The binder covers a long, mostly helical face of MobC, a plasmid mobilization relaxosome protein from Helicobacter, where nonpolar side chains lie among lysines and asparagines.

The target sequence, possibly one domain of the protein: MKKDNFLIFRLNTKDLEKITQDSKKLNLTKSQLLRLYIHNKKLSATLATFAKNVEFNNAMLNELSRIAGNINQIAYRLNIDSTTNLDSINEFKKEAMQTKKIFALMAQNIKESNKKLDNLKG

The starting design, an 83-residue minibinder: MSEEDIEELKRAVEESIERLDEITKENGYSEEERESTLKSLRSQMEKAPKDKKASVKSLASVLASVVAGVAAAYISFNKRLLQ

Co-folded model of the target and the binder:
Amino acid sequence: MKKDNFLIFRLNTKDLEKITQDSKKLNLTKSQLLRLYIHNKKLSATLATFAKNVEFNNAMLNELSRIAGNINQIAYRLNIDSTTNLDSINEFKKEAMQTKKIFALMAQNIKESNKKLDNLKG
Amino acid sequence: MSEEDIEELKRAVEESIERLDEITKENGYSEEERESTLKSLRSQMEKAPKDKKASVKSLASVLASVVAGVAAAYISFNKRLLQ
């Protein structure tokens, strides 16, 4: 297996102590230990879960921001308008339905992520 | 604008409250924090509306509060993933 590349980075004191302790316990160089972390299936699964969750979570928070803005506009319109019109009610129904969809996806994502993380710990 | 429309909105908001509780539970919020939040939101839902416009405005306000709570819980969830 060819090692043609270098990686250099700084560590805080606690992270350096942790890596030093672990490499000592396992009788490995720090480089060997880091390669084990990279090739560990649990670590790879955790990183894939993390990356997927970051992208998904940002998309969902953006959707919630738009929904919150739309709900506030509907409430404002209902507050200043002397008549309640069908368009405002239909818009609220649409936003409520979209909220239900987003919340269900977010709840399932949290459950699946927590389950995967718990399995990796075990 | 019918009574059925209002009831549909009410059910959707109630389901959103249950989703907030689910999300906060999975995100490690204490039972006391969750129960306090649920009681507050449900109390707002249980007030008798005087007219349909006031009922819709109340439901919109509750839903906006739920959305804000879910976003806050999810931001906290994201921060824990990054650590």

Nothing here is measured: structures and binding outcomes are all computed. The binder meets the target through its first and third helices. Each mutant is made from, and compared with, the best design so far, called the incumbent.

Q: Would the binder bind better or worse after Met1 to Gln and Ala60 to Val?

A: Better, as predicted. In the third helix, Ala60 rests on the target's Phe92, while the larger valine also reaches Ala75, plausibly filling nonpolar space. At the binder's tip, glutamine gives up methionine's contacts with target Thr84 and Ile89. Neither mutation is tested alone, and both enter the incumbent.

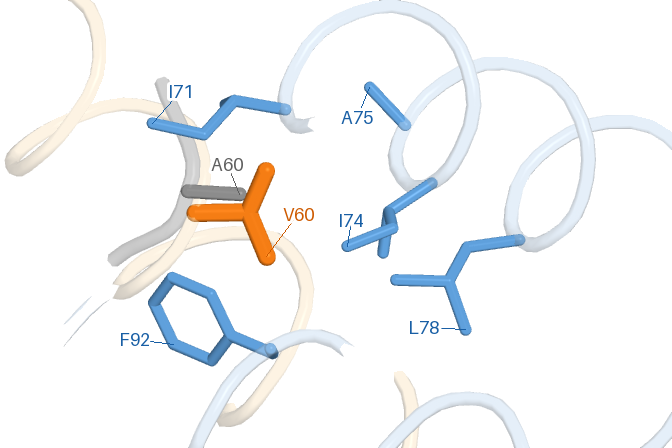
Ala60 to Val near target Ala75 and Phe92, with the old side chain gray, the new one orange and target residues blue. These views use one predicted model apiece and draw its polar contacts as dashes; the text follows the consensus of the predictions, so the two can differ.

Q: Would ordering Leu63 to Ala with Arg80 to Asn give me a better binder?

A: No, the prediction is a far worse one, with no reliable placement on the target. Leu63 lies against the target's Ile71, Phe92 and Ala96, whereas Arg80 only grazes Asn114. Removing the leucine's nonpolar bulk is the likelier cause, though the pairing leaves that unproven.

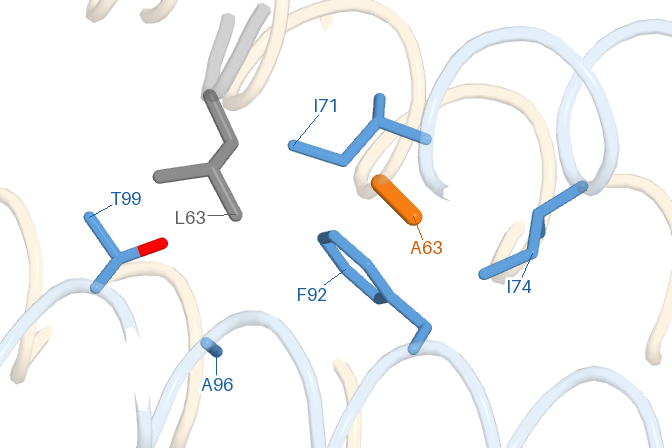
Leu63 to Ala, overlaid on the earlier pose, near target Ile71, Phe92 and Ala96.

Q: How does binding respond to Val56 to Ile with Val66 to Leu?

A: Predicted binding improves. Val56 only brushes the target's Leu78 and Ile89, but isoleucine settles against Ile89. Leu66 keeps the valine's contact with target Phe103, and the first helix gains contacts with target Met97 and Met106. Slightly larger nonpolar side chains may fit more snugly. Both mutations are kept.

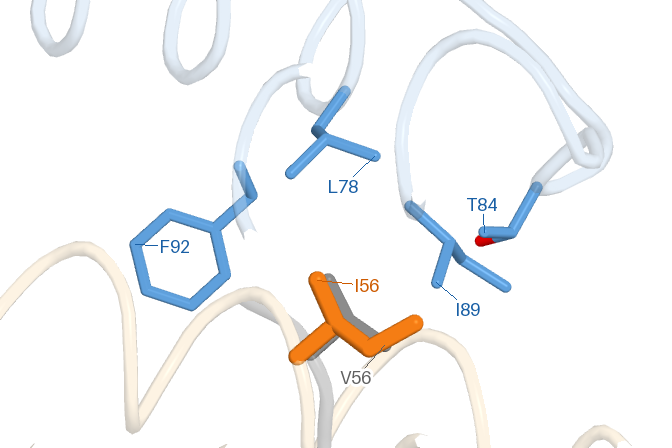
Val56 to Ile near target Leu78, Ile89 and Phe92.

Q: Is the mutant with Glu15 to Asp and Ile23 to Val predicted to bind more strongly?

A: No, it appears far weaker, and no dependable complex emerges. In the incumbent's first helix, Glu15 forms a salt bridge with the target's Lys100, and Ile23 sits against Met106 and Ala107. Each replacement is one carbon shorter, so either may fall short of its partners.

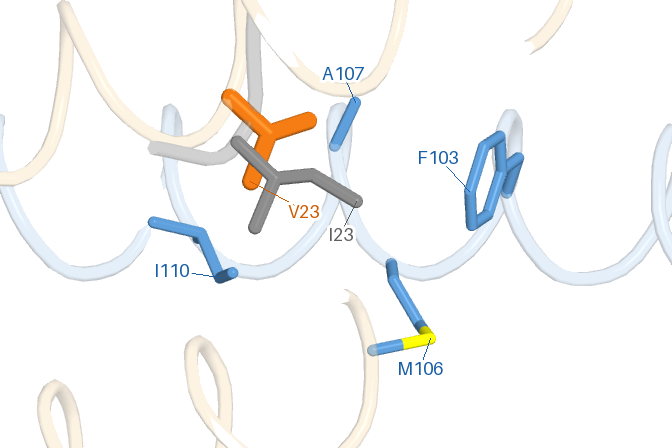
Ile23 to Val near target Met106 and Ala107.

Q: Is binding better or worse after Asp5 to Glu and Glu26 to Asp?

A: Much worse, the model suggests. Glu5 loses the aspartate's salt bridge to the target's Lys93. Glu26 lies along target Ile110 and Lys111 and hydrogen bonds to Asn114, while Asp26 holds no lasting contact. Both charges are preserved, so side-chain length seems to matter at one or both sites.

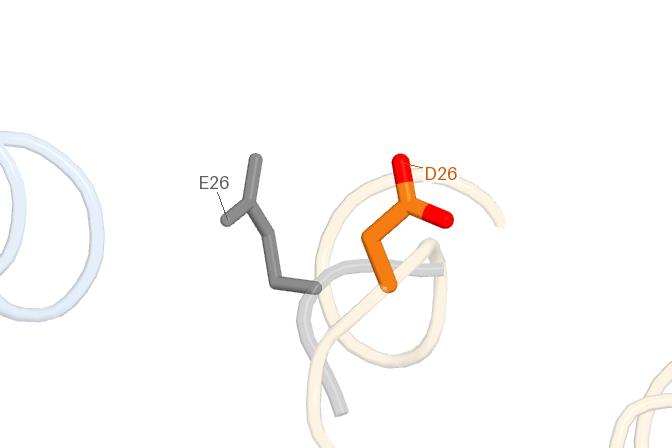
Glu26 to Asp, with the old binder overlaid on the new pose and no target residue near enough to draw.

Q: Would Asp5 to Ser with Ile56 to Val be a better binder to order?

A: No, it is expected to be worse. Uncharged serine cannot form the salt bridge with the target's Lys93, and the binder's Glu8 stops leaning on that lysine. Val56 still meets target Ile89, with less bulk. Either mutation could contribute.

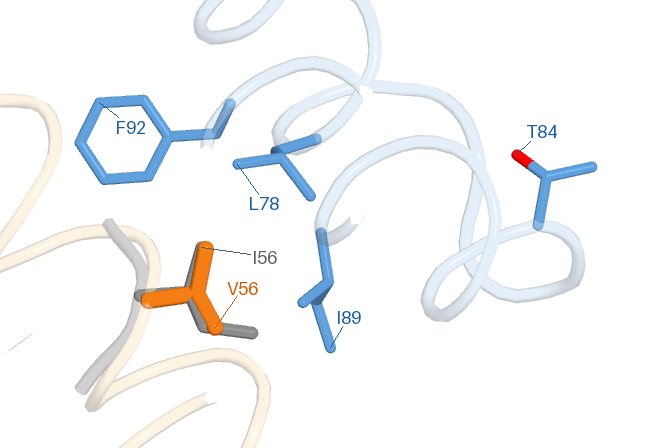
Ile56 to Val near target Ile89 and Phe92.

Q: What is the binding outcome of Glu8 to Arg with Tyr74 to Thr?

A: Predicted binding is badly impaired, and the docking becomes uncertain. Tyr74, in the third helix, touches the target's Phe56, Asn57, Met106 and Ile110, and hydrogen bonds to Asn109 and the Met106 backbone. Threonine is probably too short to do the same. Arg8 also puts a positive charge where glutamate paired with target Lys93.

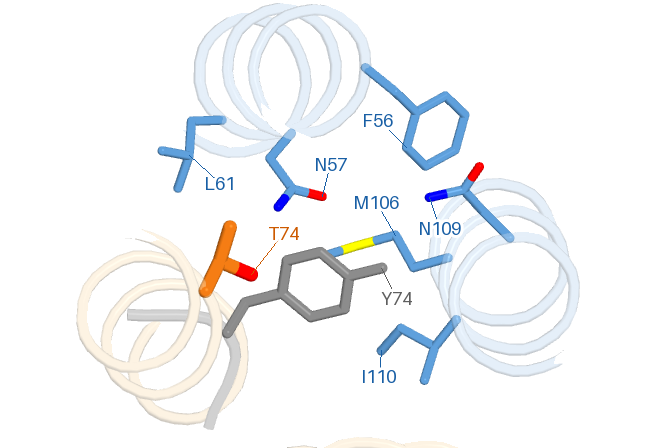
Tyr74 to Thr near target Asn57, Met106, Asn109 and Ile110.

Q: Should the mutant with Ile56 to Lys and Lys57 to Glu bind more strongly?

A: No, it is predicted to bind far more weakly, with no trustworthy pose. A charge replaces the isoleucine beside the target's nonpolar Ile89. The charge also reverses at position 57, where lysine lies on target Leu78 and donates a hydrogen bond to its backbone, which glutamate's side chain ordinarily cannot do.

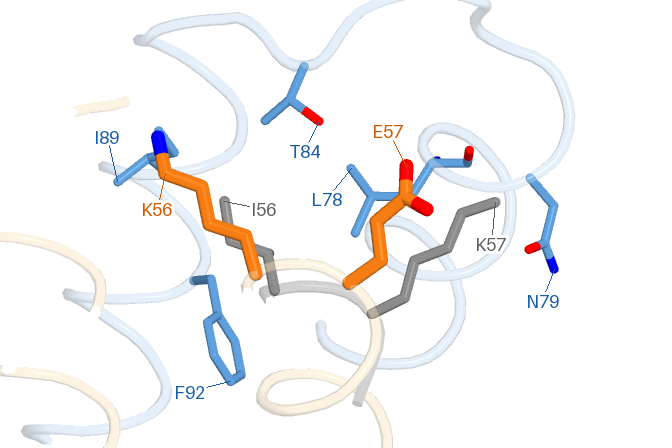
Ile56 to Lys and Lys57 to Glu, overlaid on the earlier pose, near target Leu78 and Ile89.

Q: Would binding be better or worse with Glu15 to Asp and Val70 to Thr?

A: Far worse, by prediction. Asp15 still touches the target's Lys100 but loses the salt bridge. Thr70 keeps valine's contacts with target Phe103 and Met106, yet brings a hydroxyl into nonpolar surroundings. Both changes could be costly.

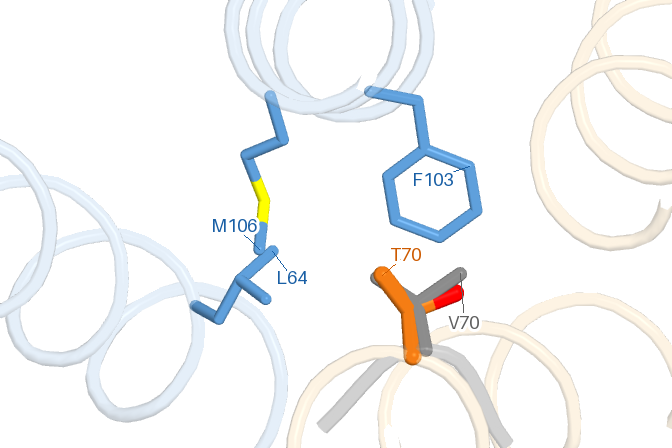
Val70 to Thr near target Leu64, Phe103 and Met106.

Q: Would ordering Glu26 to Tyr improve on the incumbent?

A: No, it gives a much worse binder in the model. Tyrosine touches the target's Ile110 and Asn114, but the hydrogen bonds to Asn114 and the contact with Lys111 disappear. As with aspartate earlier, the replacement seems to lack the right combination of reach and polar bonding.

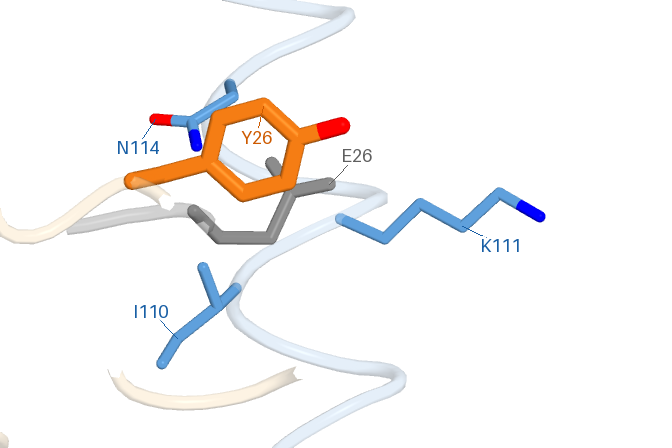
Glu26 to Tyr near target Ile110, Lys111 and Asn114.

Q: How would you characterise the outcome of Ala71 to Thr?

A: Improved binding is predicted. Both residues make only glancing contact with the target's Leu61 and Leu64. Nearby, the binder's Val67 gains target Ala68, while Glu8 loses some contact with Lys93. These small shifts do not clearly explain the gain. Thr71 joins the incumbent.

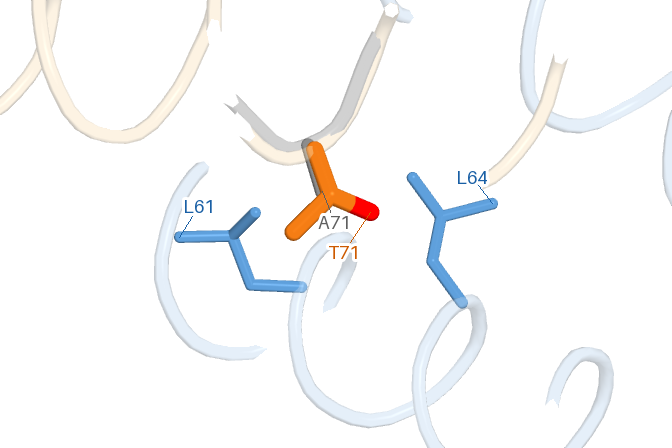
Ala71 to Thr near target Leu61 and Leu64.

Q: Is stronger binding predicted for Ser16 to Leu with Leu59 to Phe?

A: No, it looks far weaker. Ser16 touches the target's Phe103, and leucine adds Thr99 and Lys100, but neighbours in the first helix lose target Met97 and Ala104. Phe59 meets target Phe92 as leucine does. Extra bulk at either site may disturb the fit.

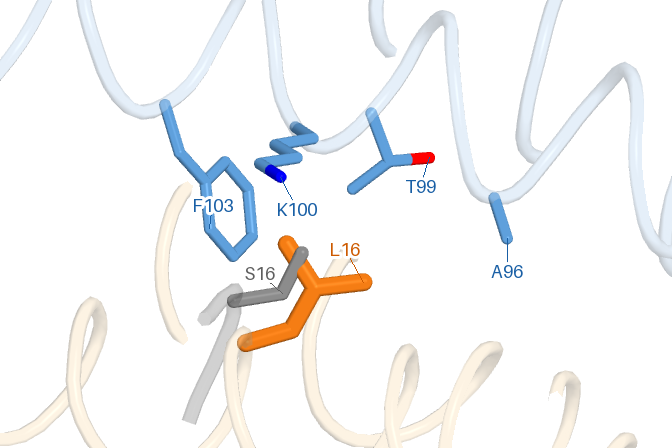
Ser16 to Leu near target Thr99, Lys100 and Phe103.

Q: Would the binder do better or worse after Val70 to Ala?

A: Far worse, computationally. Valine spans the target's Leu64, Phe103 and Met106, while alanine reaches only Phe103. The binder's Tyr74 also loses its hydrogen bond to the Met106 backbone. Together with the threonine mutant, this suggests a site that needs enough nonpolar bulk.

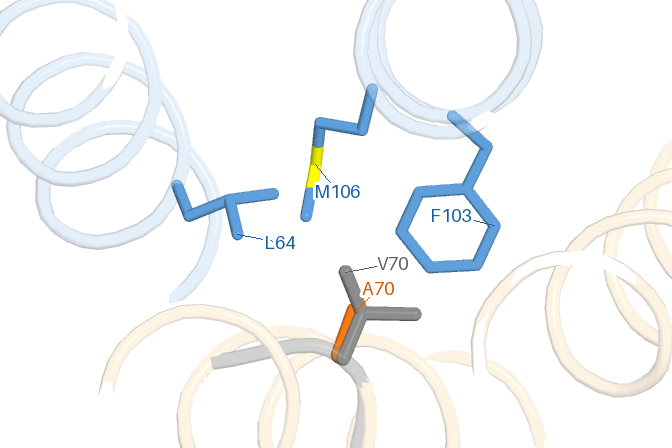
Val70 to Ala near target Leu64, Phe103 and Met106.

Q: Would I get a better binder by ordering Glu8 to Asn?

A: No, the prediction is a roughly equivalent one, so the incumbent stays. Asparagine loses the salt bridge with the target's Lys93 and only skims Met97. That bridge seems dispensable, perhaps because the binder's Asp5 pairs with the same lysine.

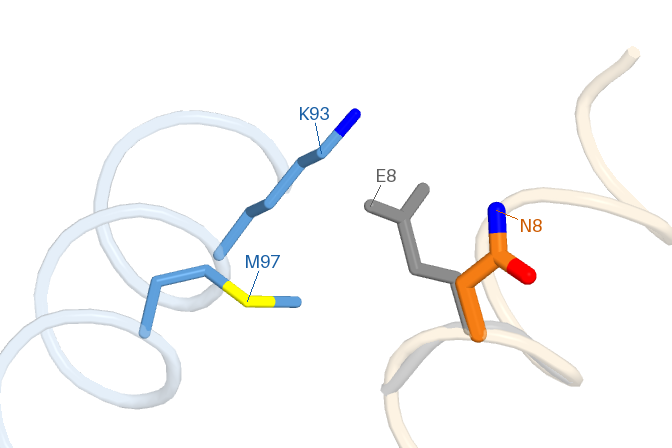
Glu8 to Asn near target Lys93 and Met97.

Q: What happens to binding with Ser16 to Leu and Lys79 to Arg?

A: It is severely impaired in the prediction. Neither lysine nor arginine at position 79 keeps contact with the target. Leu16 again adds target Thr99 and Lys100 while its neighbours lose Met97 and Ala104, which casts suspicion on the leucine.

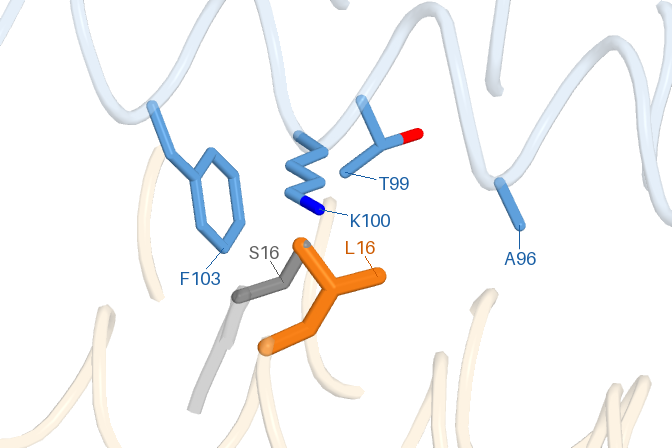
Ser16 to Leu beside target Ala96, Thr99, Lys100 and Phe103.

Q: Is the mutant with Val70 to Leu and Phe77 to Leu expected to bind more strongly?

A: No, it appears much weaker, and its position on the target is unresolved. Leu70 may crowd the site valine fills, while Leu77 removes the aromatic ring lying on the target's Ile110 and Ser113. Their effects cannot be separated.

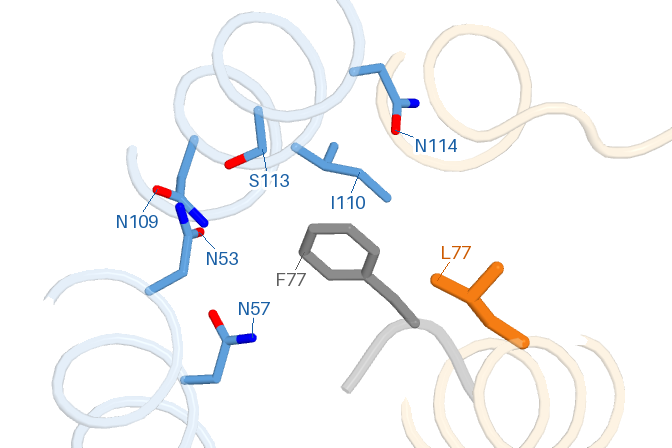
Phe77 to Leu, overlaid on the earlier pose, near target Ile110 and Ser113.

Q: Would binding be better or worse after Ser16 to Leu alone?

A: Far worse, according to the model. Leucine again touches the target's Thr99, Lys100 and Phe103, while the binder's Glu8 and Ala12 lose Met97 and its Ile23 loses Met106. This mutation is enough to cause a large drop, probably because its bulk shifts the first helix.

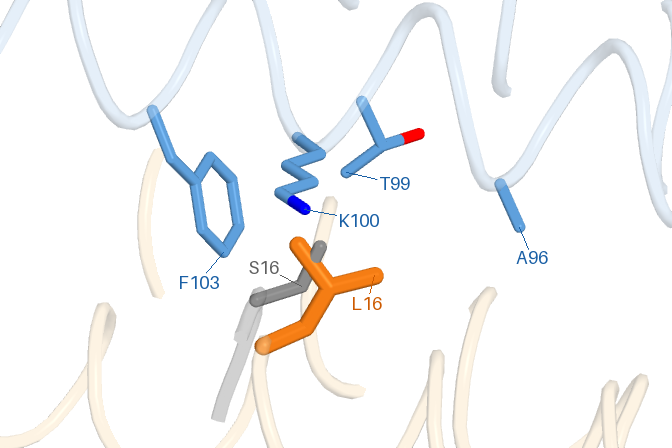
Ser16 to Leu as a single mutation, near target Thr99, Lys100 and Phe103.

The best design overall carries Met1 to Gln, Val56 to Ile, Ala60 to Val, Val66 to Leu and Ala71 to Thr. It has a confidently modelled interface and is predicted to bind far better than the start.

Its sequence: QSEEDIEELKRAVEESIERLDEITKENGYSEEERESTLKSLRSQMEKAPKDKKASIKSLVSVLASLVAGVTAAYISFNKRLLQ

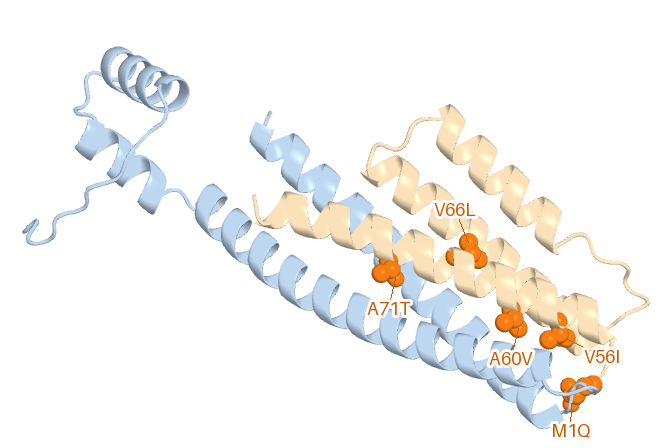
The final complex, with the target pale blue, the binder pale orange and side chains that differ from the start as orange spheres.

For this target, the predictions favor a nonpolar stripe on the binder's third helix: Ile56, Val60, Leu63, Leu66 and Val70, facing the target surface around Ile89, Phe92, Phe103 and Met106. The aromatic Tyr74 and Phe77 extend it to target Ile110, and Thr71 is preferred to alanine. On the first helix, they favor a small residue at 16, isoleucine at 23, and acids of suitable length: Asp5 for target Lys93, Glu15 for Lys100 and Glu26 for Asn114. Position 8 can do without its charge.

The clearest things to avoid are leucine at binder position 16, tyrosine at 26 and alanine at 70. Paired mutations also argue, less directly, against shortening Glu15, Glu26, Leu63 or Tyr74, and against putting charged or polar groups at 56 or 70.